# Side-chain chemistry at a minibinder interface with an ABC transporter substrate-binding protein

A surface that mixes nonpolar side chains with arginines and exposed backbone poses a difficult chemical problem. A binder must cover the oily patches while supplying partners for the polar groups that it takes away from water. The target here, a substrate-binding protein of an ABC transporter from an Actinomycetota bacterium, presents such a surface to an 85-residue helical minibinder. All structures and changes in binding described below come from computation, not experiment.

Target sequence: MKAKIAAIVRTSRSRADGLSVYHELSPDFYSASTKSFVGKVYAALGLENIADAADSAGTGFPQLSAEYIVAAGPDLIVLADTVCCGQKPSTVASRPGWDRISAVRTGSIVRIHDSIASRWGPRLVSFFRAMSAALARL

Starting binder sequence: MSEEEIKRLLEEMARLIDKFLELVERFMGYDPSEGTYRKTDEYFNKIRDLYYELMRGVKDKELKRKLLIAYQKITNMLFEVELNL

Here is the predicted structure of the unmutated complex.
């Protein structure tokens, strides 16, 4: 397991340099900072996490504002609220001002349910592979 | 979603979480087998599906926040188990 993850990290880090990620847990913009497990995945891949500046309480799961997210302009969006809460690339693009976000303009939106719902192996590897594939397309 | 349905789903989630935690403890302690992992994964999927149902139906912001945080902790534990496969 760890060797597969290390190989993915090695191939991804140069592509991630200078790029940022927004992880969306809910439509009211709860996110996952580097204090969370998924935030550590992003850090391992070399991504900047826009939630970190909003996590002064250190909970790992700060609530962001739409204004902050738009201003931060993340290069990748990871949606964890697709199945529960009806979010998808088209709903994200229709939010006021969100069409200006880099991730929206490039279609760089990963749905974490696809990775976590894998039936054919550990979902952690699938998550790393989905992120690596998204980075390769940038 | 009614208060009665929310209560029923929360009680079911608590039972599933208790079983999931027992399986995680077993895997991390004395039985790091594929079989224990698959049972752990099966209970995670049940918790995830129930979480999705609750997040769709619950309107109370504080309860939604508690559910969200609990689910992230459960997800973290599954990822820790997978690191040790």
């Amino acid at each position: 397991m760890k060797a597969k993850i290390a190989a993915i990290v090695r191939t991804s880090r140069s592509r991630a340099d200078g790029l940022s990620v927004y992880h969306e847990l809910s439509p009211d913009f709860y996110s996952a900072s580097t204090k969370s497990f998924v935030g550590k995945v992003y850090a391992a891949l070399g991504l900047e996490n826009i939630a970190d500046a909003a996590d002064s309480a250190g909970t790992g799961f700060p609530q962001l504002s739409a204004e902050y997210i738009v201003a931060a302009g993340p290069d990748l969006i990871v949606l964890a609220d697709t199945v529960c809460c009806g979010q998808k690339p088209s709903t994200v693009a229709s939010r006021p001002g969100w069409d200006r976000i880099s991730a929206v303009r490039t279609g760089s939106i990963v749905r974490i349910h696809d990775s976590i719902a894998s039936r054919w192996g550990p979902r952690l590897v699938s998550f790393f592979r989905a992120m690596s594939a998204a980075l390769a397309r940038l | 979603m009614s208060e009665e349905e929310i209560k029923r789903l929360l009680e079911e989630m608590a039972r599933l979480i208790d079983k999931f935690l027992e399986l995680v403890e077993r895997f991390m302690g004395y039985d790091p087998s594929e079989g224990t992992y698959r049972k752990t994964d099966e209970y995670f999927n049940k918790i995830r599906d129930l979480y999705y149902e609750l997040m769709r139906g619950v309107k109370d912001k504080e309860l939604k926040r508690k559910l969200l945080i609990a689910y992230q902790k459960i997800t973290n534990m599954l990822f820790e188990v997978e690191l040790n496969l």

The binder meets the target mainly through helices 2 and 3. Each variant carries one mutation and is compared with the template, meaning the best design up to that point, which is initially the starting binder.

## Helix 2 beside the target's R123

The first variant changes R to F at position 48, where the binder's arginine lies close to the like charge of the target's R123. The mutation is predicted to weaken binding. F48 packs against the target's H113 and I116, but the binder's R56 loses its hydrogen bond to the V83 backbone, F79 leaves I116, and L83 leaves the target's F37. Any relief of repulsion appears to be outweighed, perhaps because the ring shifts the neighboring packing.

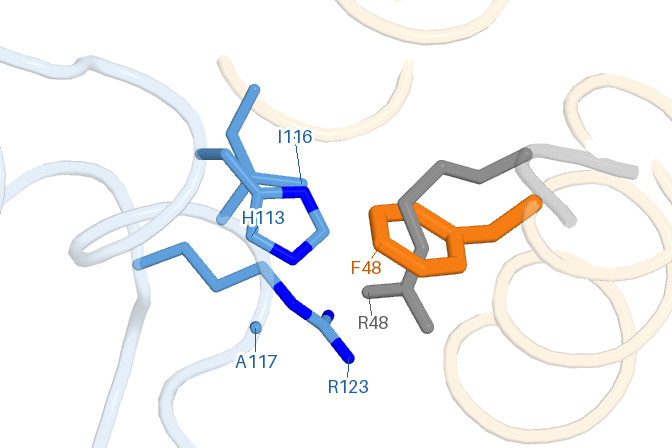
R to F at position 48 near the target's H113, I116 and R123, with the old side chain in gray, the new one in orange and target residues in blue. Dashes in these pictures mark polar contacts in a single prediction; the discussion ignores those that don't recur across predictions.

## Along helix 3

L68 of the binder rests against the target's L25 and Y30. Changing L to A at position 68 gives a variant that outperforms the template in silico. The alanine only grazes L25, but the binder's Y51 now reaches C84, I69 reaches F61, and Q72 forms a hydrogen bond to H23. The R56 hydrogen bond and the F79 contact with I116 disappear here too, so those losses need not be costly. A smaller side chain probably lets the helix settle into a better position. This variant becomes the template.

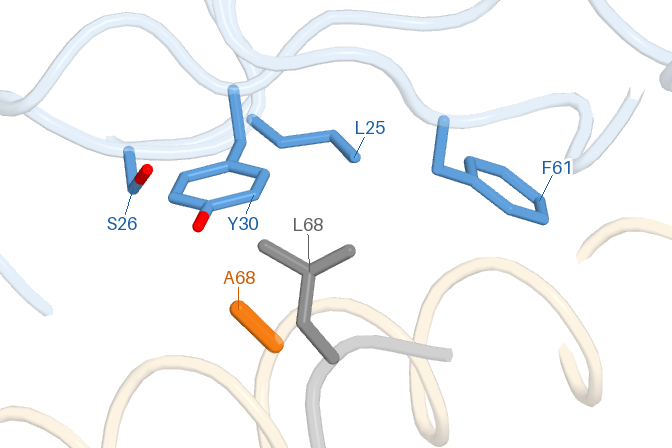
L to A at position 68, with the target's L25, S26, Y30 and F61.

Near the end of the helix, the binder's E82 lies against the target's P122 and R123 and hydrogen-bonds to the backbone of R123 and L124. With E to I at position 82, computed binding goes down sharply, and no reliable pose emerges. The target's backbone here begins a helix, where free NH groups suit a carboxylate. Isoleucine cannot accept their hydrogen bonds, which likely accounts for the loss.

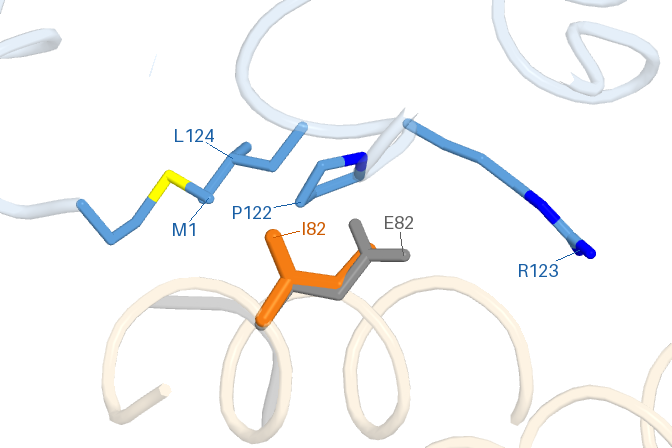
E to I at position 82, overlaid on the template's pose, with the target's P122, R123 and L124.

The next mutation is I to F at position 69, whose isoleucine contacts the target's Y30 and F61. The calculation strongly disfavors it. F69 touches L25 and Y30 but misses F61. The binder's K64 gains a hydrogen bond to the C84 backbone, while Y51 and Y52 lose C84 and N76 loses a hydrogen bond to the V38 backbone. Such widespread changes suggest that the ring fits poorly and displaces the binder.

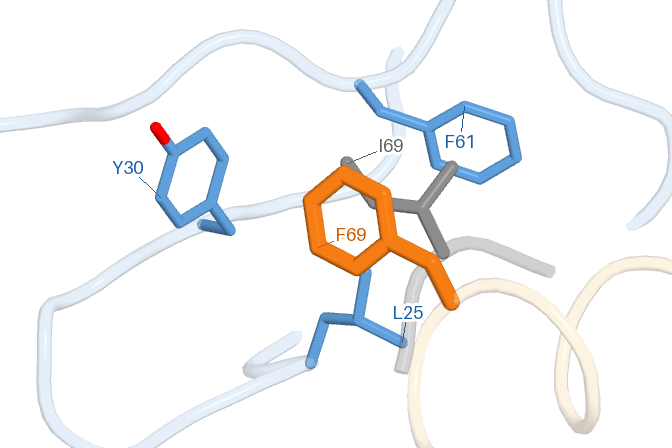
I to F at position 69, with the target's L25, Y30 and F61.

That same N76, besides bonding to the V38 backbone, packs against the target's F37. Changing N to V at position 76 yields a variant that ranks far lower and cannot be placed on the target with confidence. Valine lacks the amide needed for the hydrogen bond, and its branched shape is also less suited to a helix. Either could contribute.

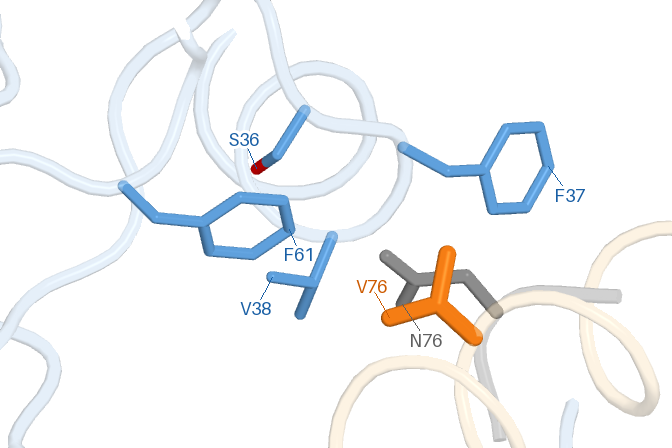
N to V at position 76, with the target's S36, F37 and V38.

Another variant changes E to L at position 82, again replacing the glutamate that bonds to the target's R123 and L124 backbone. It underperforms badly in silico, with no dependable binding mode. Leucine is well suited to helices, so the result it shares with isoleucine points toward the missing carboxylate as the cause.

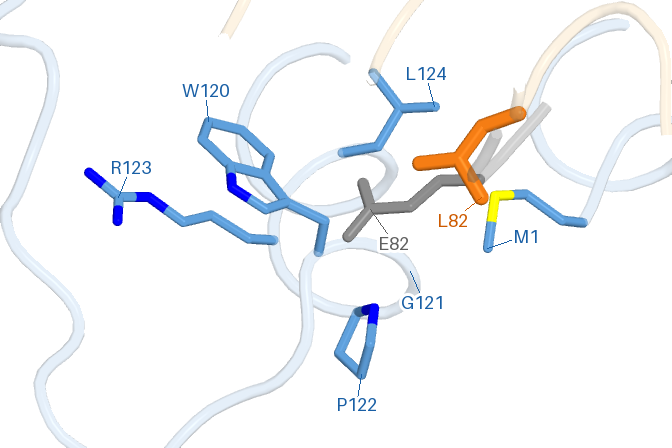
E to L at position 82, with the target's P122, R123 and L124.

One helical turn earlier, the binder's L78 lies against the target's R123. L to Y at position 78 is predicted to weaken binding greatly. The tyrosine keeps that contact and adds a hydrogen bond to R123, but the binder's F44 loses its packing on R123 and L85 loses P122. The larger ring may crowd an arginine that is already closely surrounded, at a cost the new bond does not repay.

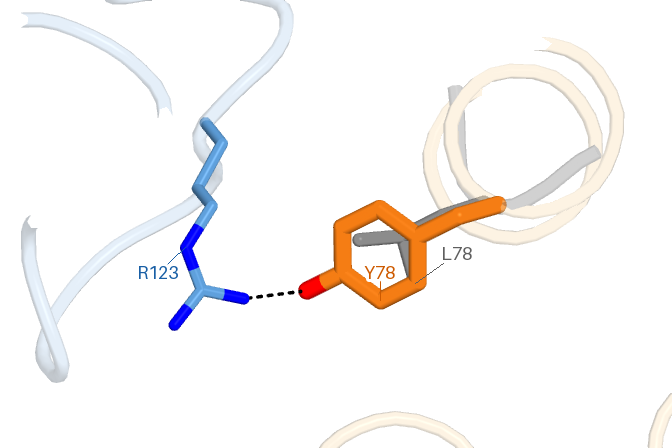
L to Y at position 78, with the target's R123.

The binder's E80 packs against the target's F37. When E goes to Q at position 80, computed binding falls steeply and the pose becomes uncertain. Glutamine has nearly the same shape, so the packing contact does not explain the result. The negative charge may matter, either by attracting the target's nearby K40 or by stabilizing the binder, although no salt bridge to the target is seen.

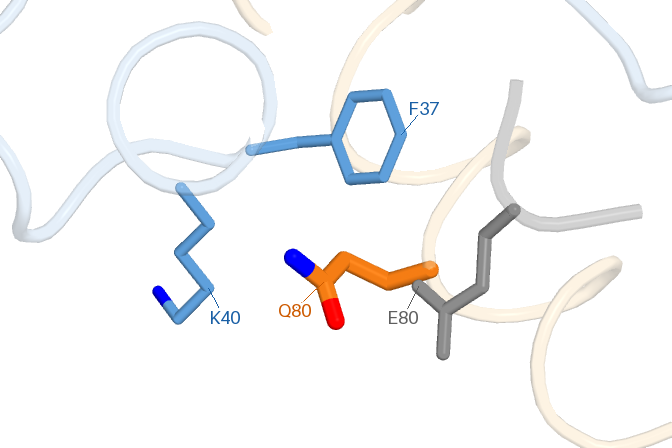
E to Q at position 80, with the target's F37 and K40.

## Contacts with the P122 and C84 loops

In helix 2, the binder's Y37 makes only glancing contact with the target's P122. Y to E at position 37 is heavily disfavored by the calculation, which finds no convincing arrangement of the two chains. So slight a contact hardly explains this. The tyrosine may support the binder's own fold, or a charge may be poorly tolerated here.

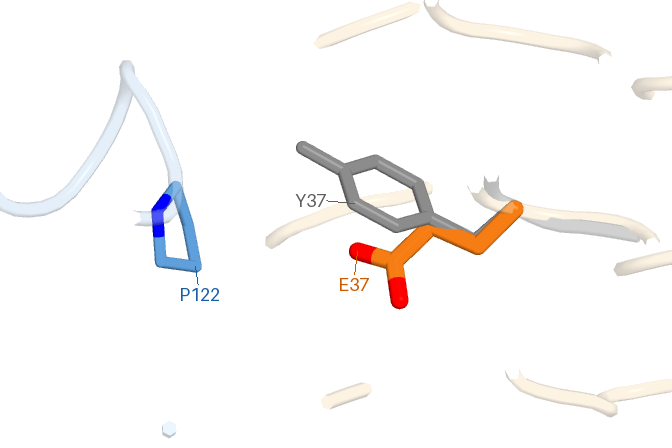
Y to E at position 37 of the binder, overlaid on the template's pose, with the target's P122.

Further along that helix, Y51 rests on the target's C84. With Y to F at position 51, computed binding is essentially unchanged. F51 keeps the C84 contact, and the binder's N76 gains packing against V38. The hydroxyl thus appears dispensable as long as the ring remains. The template retains its tyrosine.

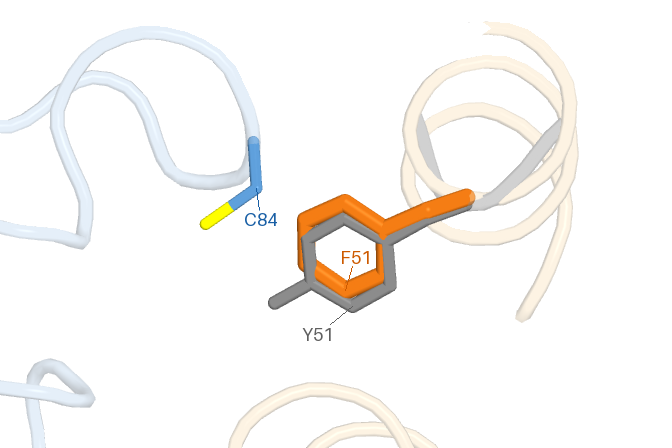
Y to F at position 51, with the target's C84.

Back in helix 3, E to Y at position 82 replaces the glutamate that sits on the target's P122 and bonds to the adjoining backbone. This variant ranks far below the template and has no well-defined pose. Tyrosine can form hydrogen bonds, but a neutral hydroxyl on a long, rigid ring probably cannot reproduce the charge and geometry of the carboxylate.

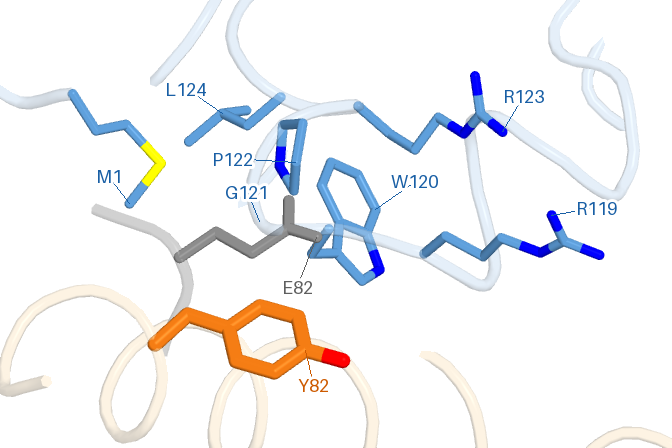
E to Y at position 82, with the target's G121, P122, R123 and L124.

The binder's Y52 touches the target's V83, C84 and H113, and also hydrogen-bonds to H113. Y to N at position 52 is predicted to strengthen binding. N52 keeps only the V83 contact, so the contacts offer no direct explanation for the gain. One possibility is that the bulky ring fits awkwardly at this edge, where a small polar group can remain partly in water. This variant, which also carries A68, becomes the template.

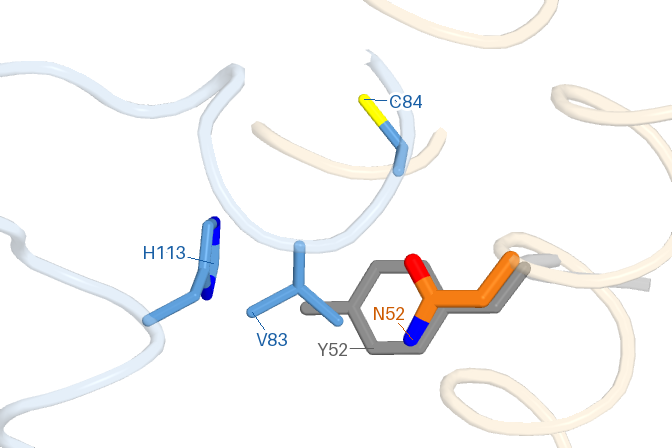
Y to N at position 52, with the target's V83, C84 and H113.

## The two ends of the helix 3 contact face

In this template, the binder's A68 just brushes the target's L25 and S26. A to L at position 68 restores the original residue, and the variant underperforms in silico. Leucine again packs on L25 and Y30, and the R56 hydrogen bond to the V83 backbone returns. However, the binder's Y51 loses C84, Q72 loses its bond to H23, and K73 loses F61. This largely mirrors the earlier mutation and supports the inference that bulk here keeps other residues from their partners.

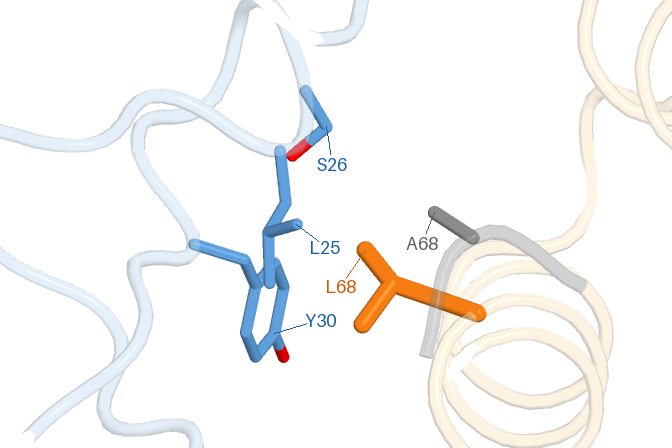
A to L at position 68, with the target's L25, S26 and Y30.

At the other end, the binder's L83 contacts the target's K2, F37 and L124. The variant with L to Y at position 83 ranks lower. Y83 retains K2 and L124 and reaches I5, but no longer touches F37. The longer side chain seems to trade a useful nonpolar contact for a less useful one.

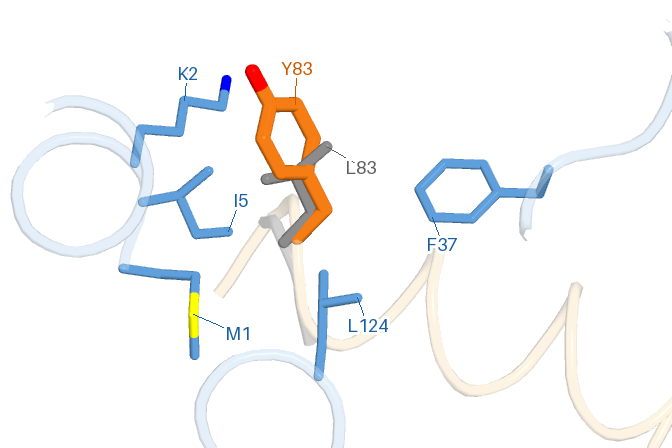
L to Y at position 83, with the target's K2, I5, F37 and L124.

## Around the target's R119 and R123

D41 in the binder's helix 2 forms salt bridges with the target's R119 and R123. After D to K at position 41, computed binding drops sharply and no trustworthy pose is obtained. Lysine cannot make those salt bridges, and it presumably adds repulsion from the arginines.

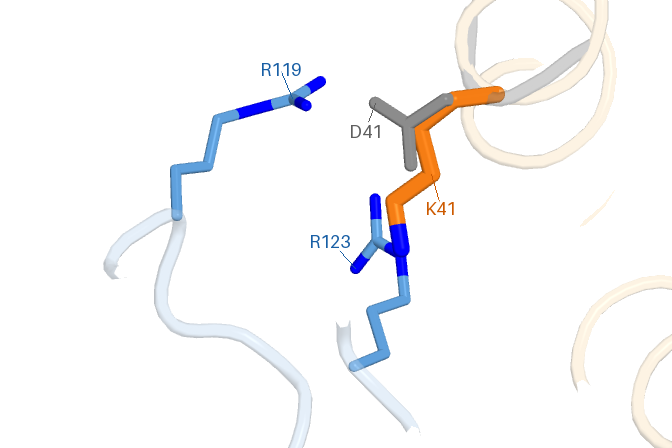
D to K at position 41, overlaid on the template's pose, with the target's R119 and R123.

D to S at position 41 replaces the same arginine-bound aspartate with a small, neutral residue. This too is strongly disfavored by the calculation, leaving the binder's placement unresolved. Serine introduces no repulsion, so losing the negative charge appears sufficient to explain both results at this position.

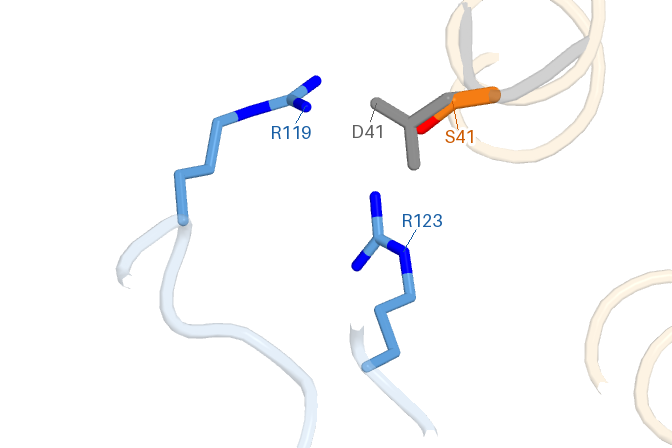
D to S at position 41, overlaid on the template's pose, with the target's R119 and R123.

E to V at position 82 puts a short, branched residue in place of the glutamate bonded to the target's R123 and L124 backbone. The mutation is predicted to weaken binding severely, again without a credible pose. Small, medium and aromatic replacements all fare alike, which implicates the loss of the carboxylate more than size.

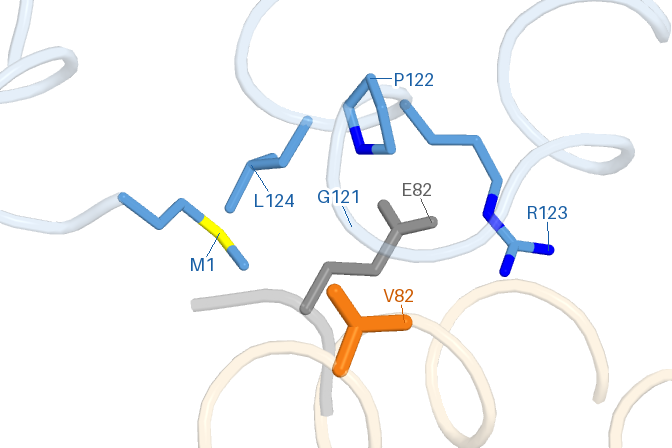
E to V at position 82, with the target's P122, R123 and L124.

## Aromatic residues facing C84 and F37

The mutation Y to P at position 51 removes the binder's ring that lies on the target's C84. The variant falls far down the ranking and gives no settled model of the complex. Unlike phenylalanine, proline offers no aromatic surface. It also lacks a backbone NH and probably distorts helix 2, so the lost contact may be only part of the cause.

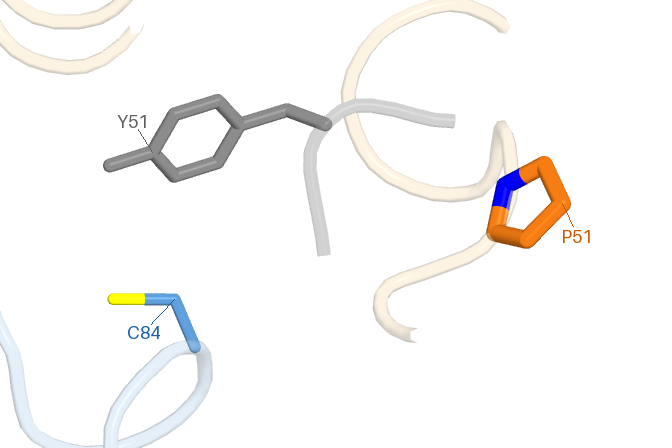
Y to P at position 51, overlaid on the template's pose, with the target's C84.

The binder's F79 sits among the target's F37, I112, R123, L124 and F127. With F to Y at position 79, the variant underperforms by a wide margin in silico. Y79 loses I112 while keeping the other contacts. Its hydroxyl likely enters a largely nonpolar pocket without a hydrogen-bond partner, a penalty that phenylalanine avoids.

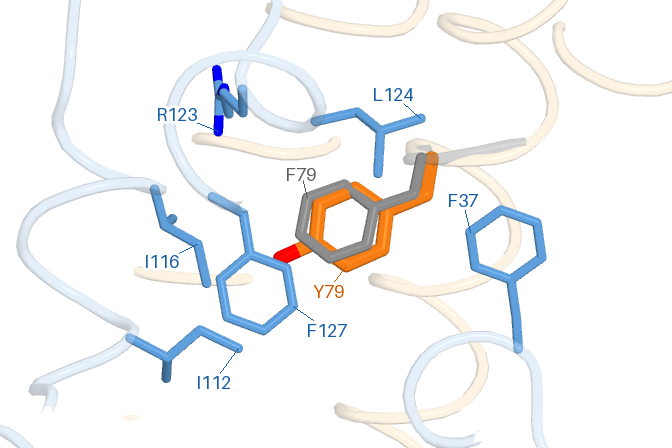
F to Y at position 79, with the target's F37, I112, L124 and F127.

## What the target asks of a binder

The best design carries L to A at position 68 and Y to N at position 52. It ranks higher than the starting binder, and its interface is predicted with confidence.

Final binder sequence: MSEEEIKRLLEEMARLIDKFLELVERFMGYDPSEGTYRKTDEYFNKIRDLYNELMRGVKDKELKRKLAIAYQKITNMLFEVELNL

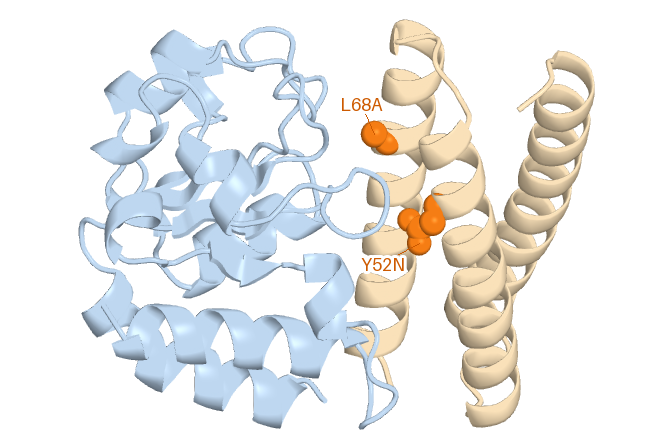
The final complex, with the target in pale blue, the binder in pale orange and the side chains that differ from the start as orange spheres.

The predictions favor a binder with precisely placed polar groups: an aspartate at position 41 facing the target's R119 and R123, a glutamate at 82 for the R123 and L124 backbone, and an asparagine at 76 for the V38 backbone. They also favor keeping the binder's E80, Y37 and R48, although the reasons are less clear.

For nonpolar packing, the calculations prefer phenylalanine at position 79 in the pocket lined by the target's F37, I112, L124 and F127. They favor leucines at 78 and 83, and isoleucine at 69 against the target's Y30 and F61. Either tyrosine or phenylalanine serves at 51, beside the target's C84. Smaller residues are preferred at the edges, with alanine at 68 and asparagine at 52.

The changes to avoid, by these predictions, are removing the acidic groups, adding a hydroxyl at 79, putting proline at 51, and introducing aromatic rings at 48, 69, 78 or 83. On this surface, a side chain's own contacts appear to be worthwhile only when they leave the rest of the binder well seated.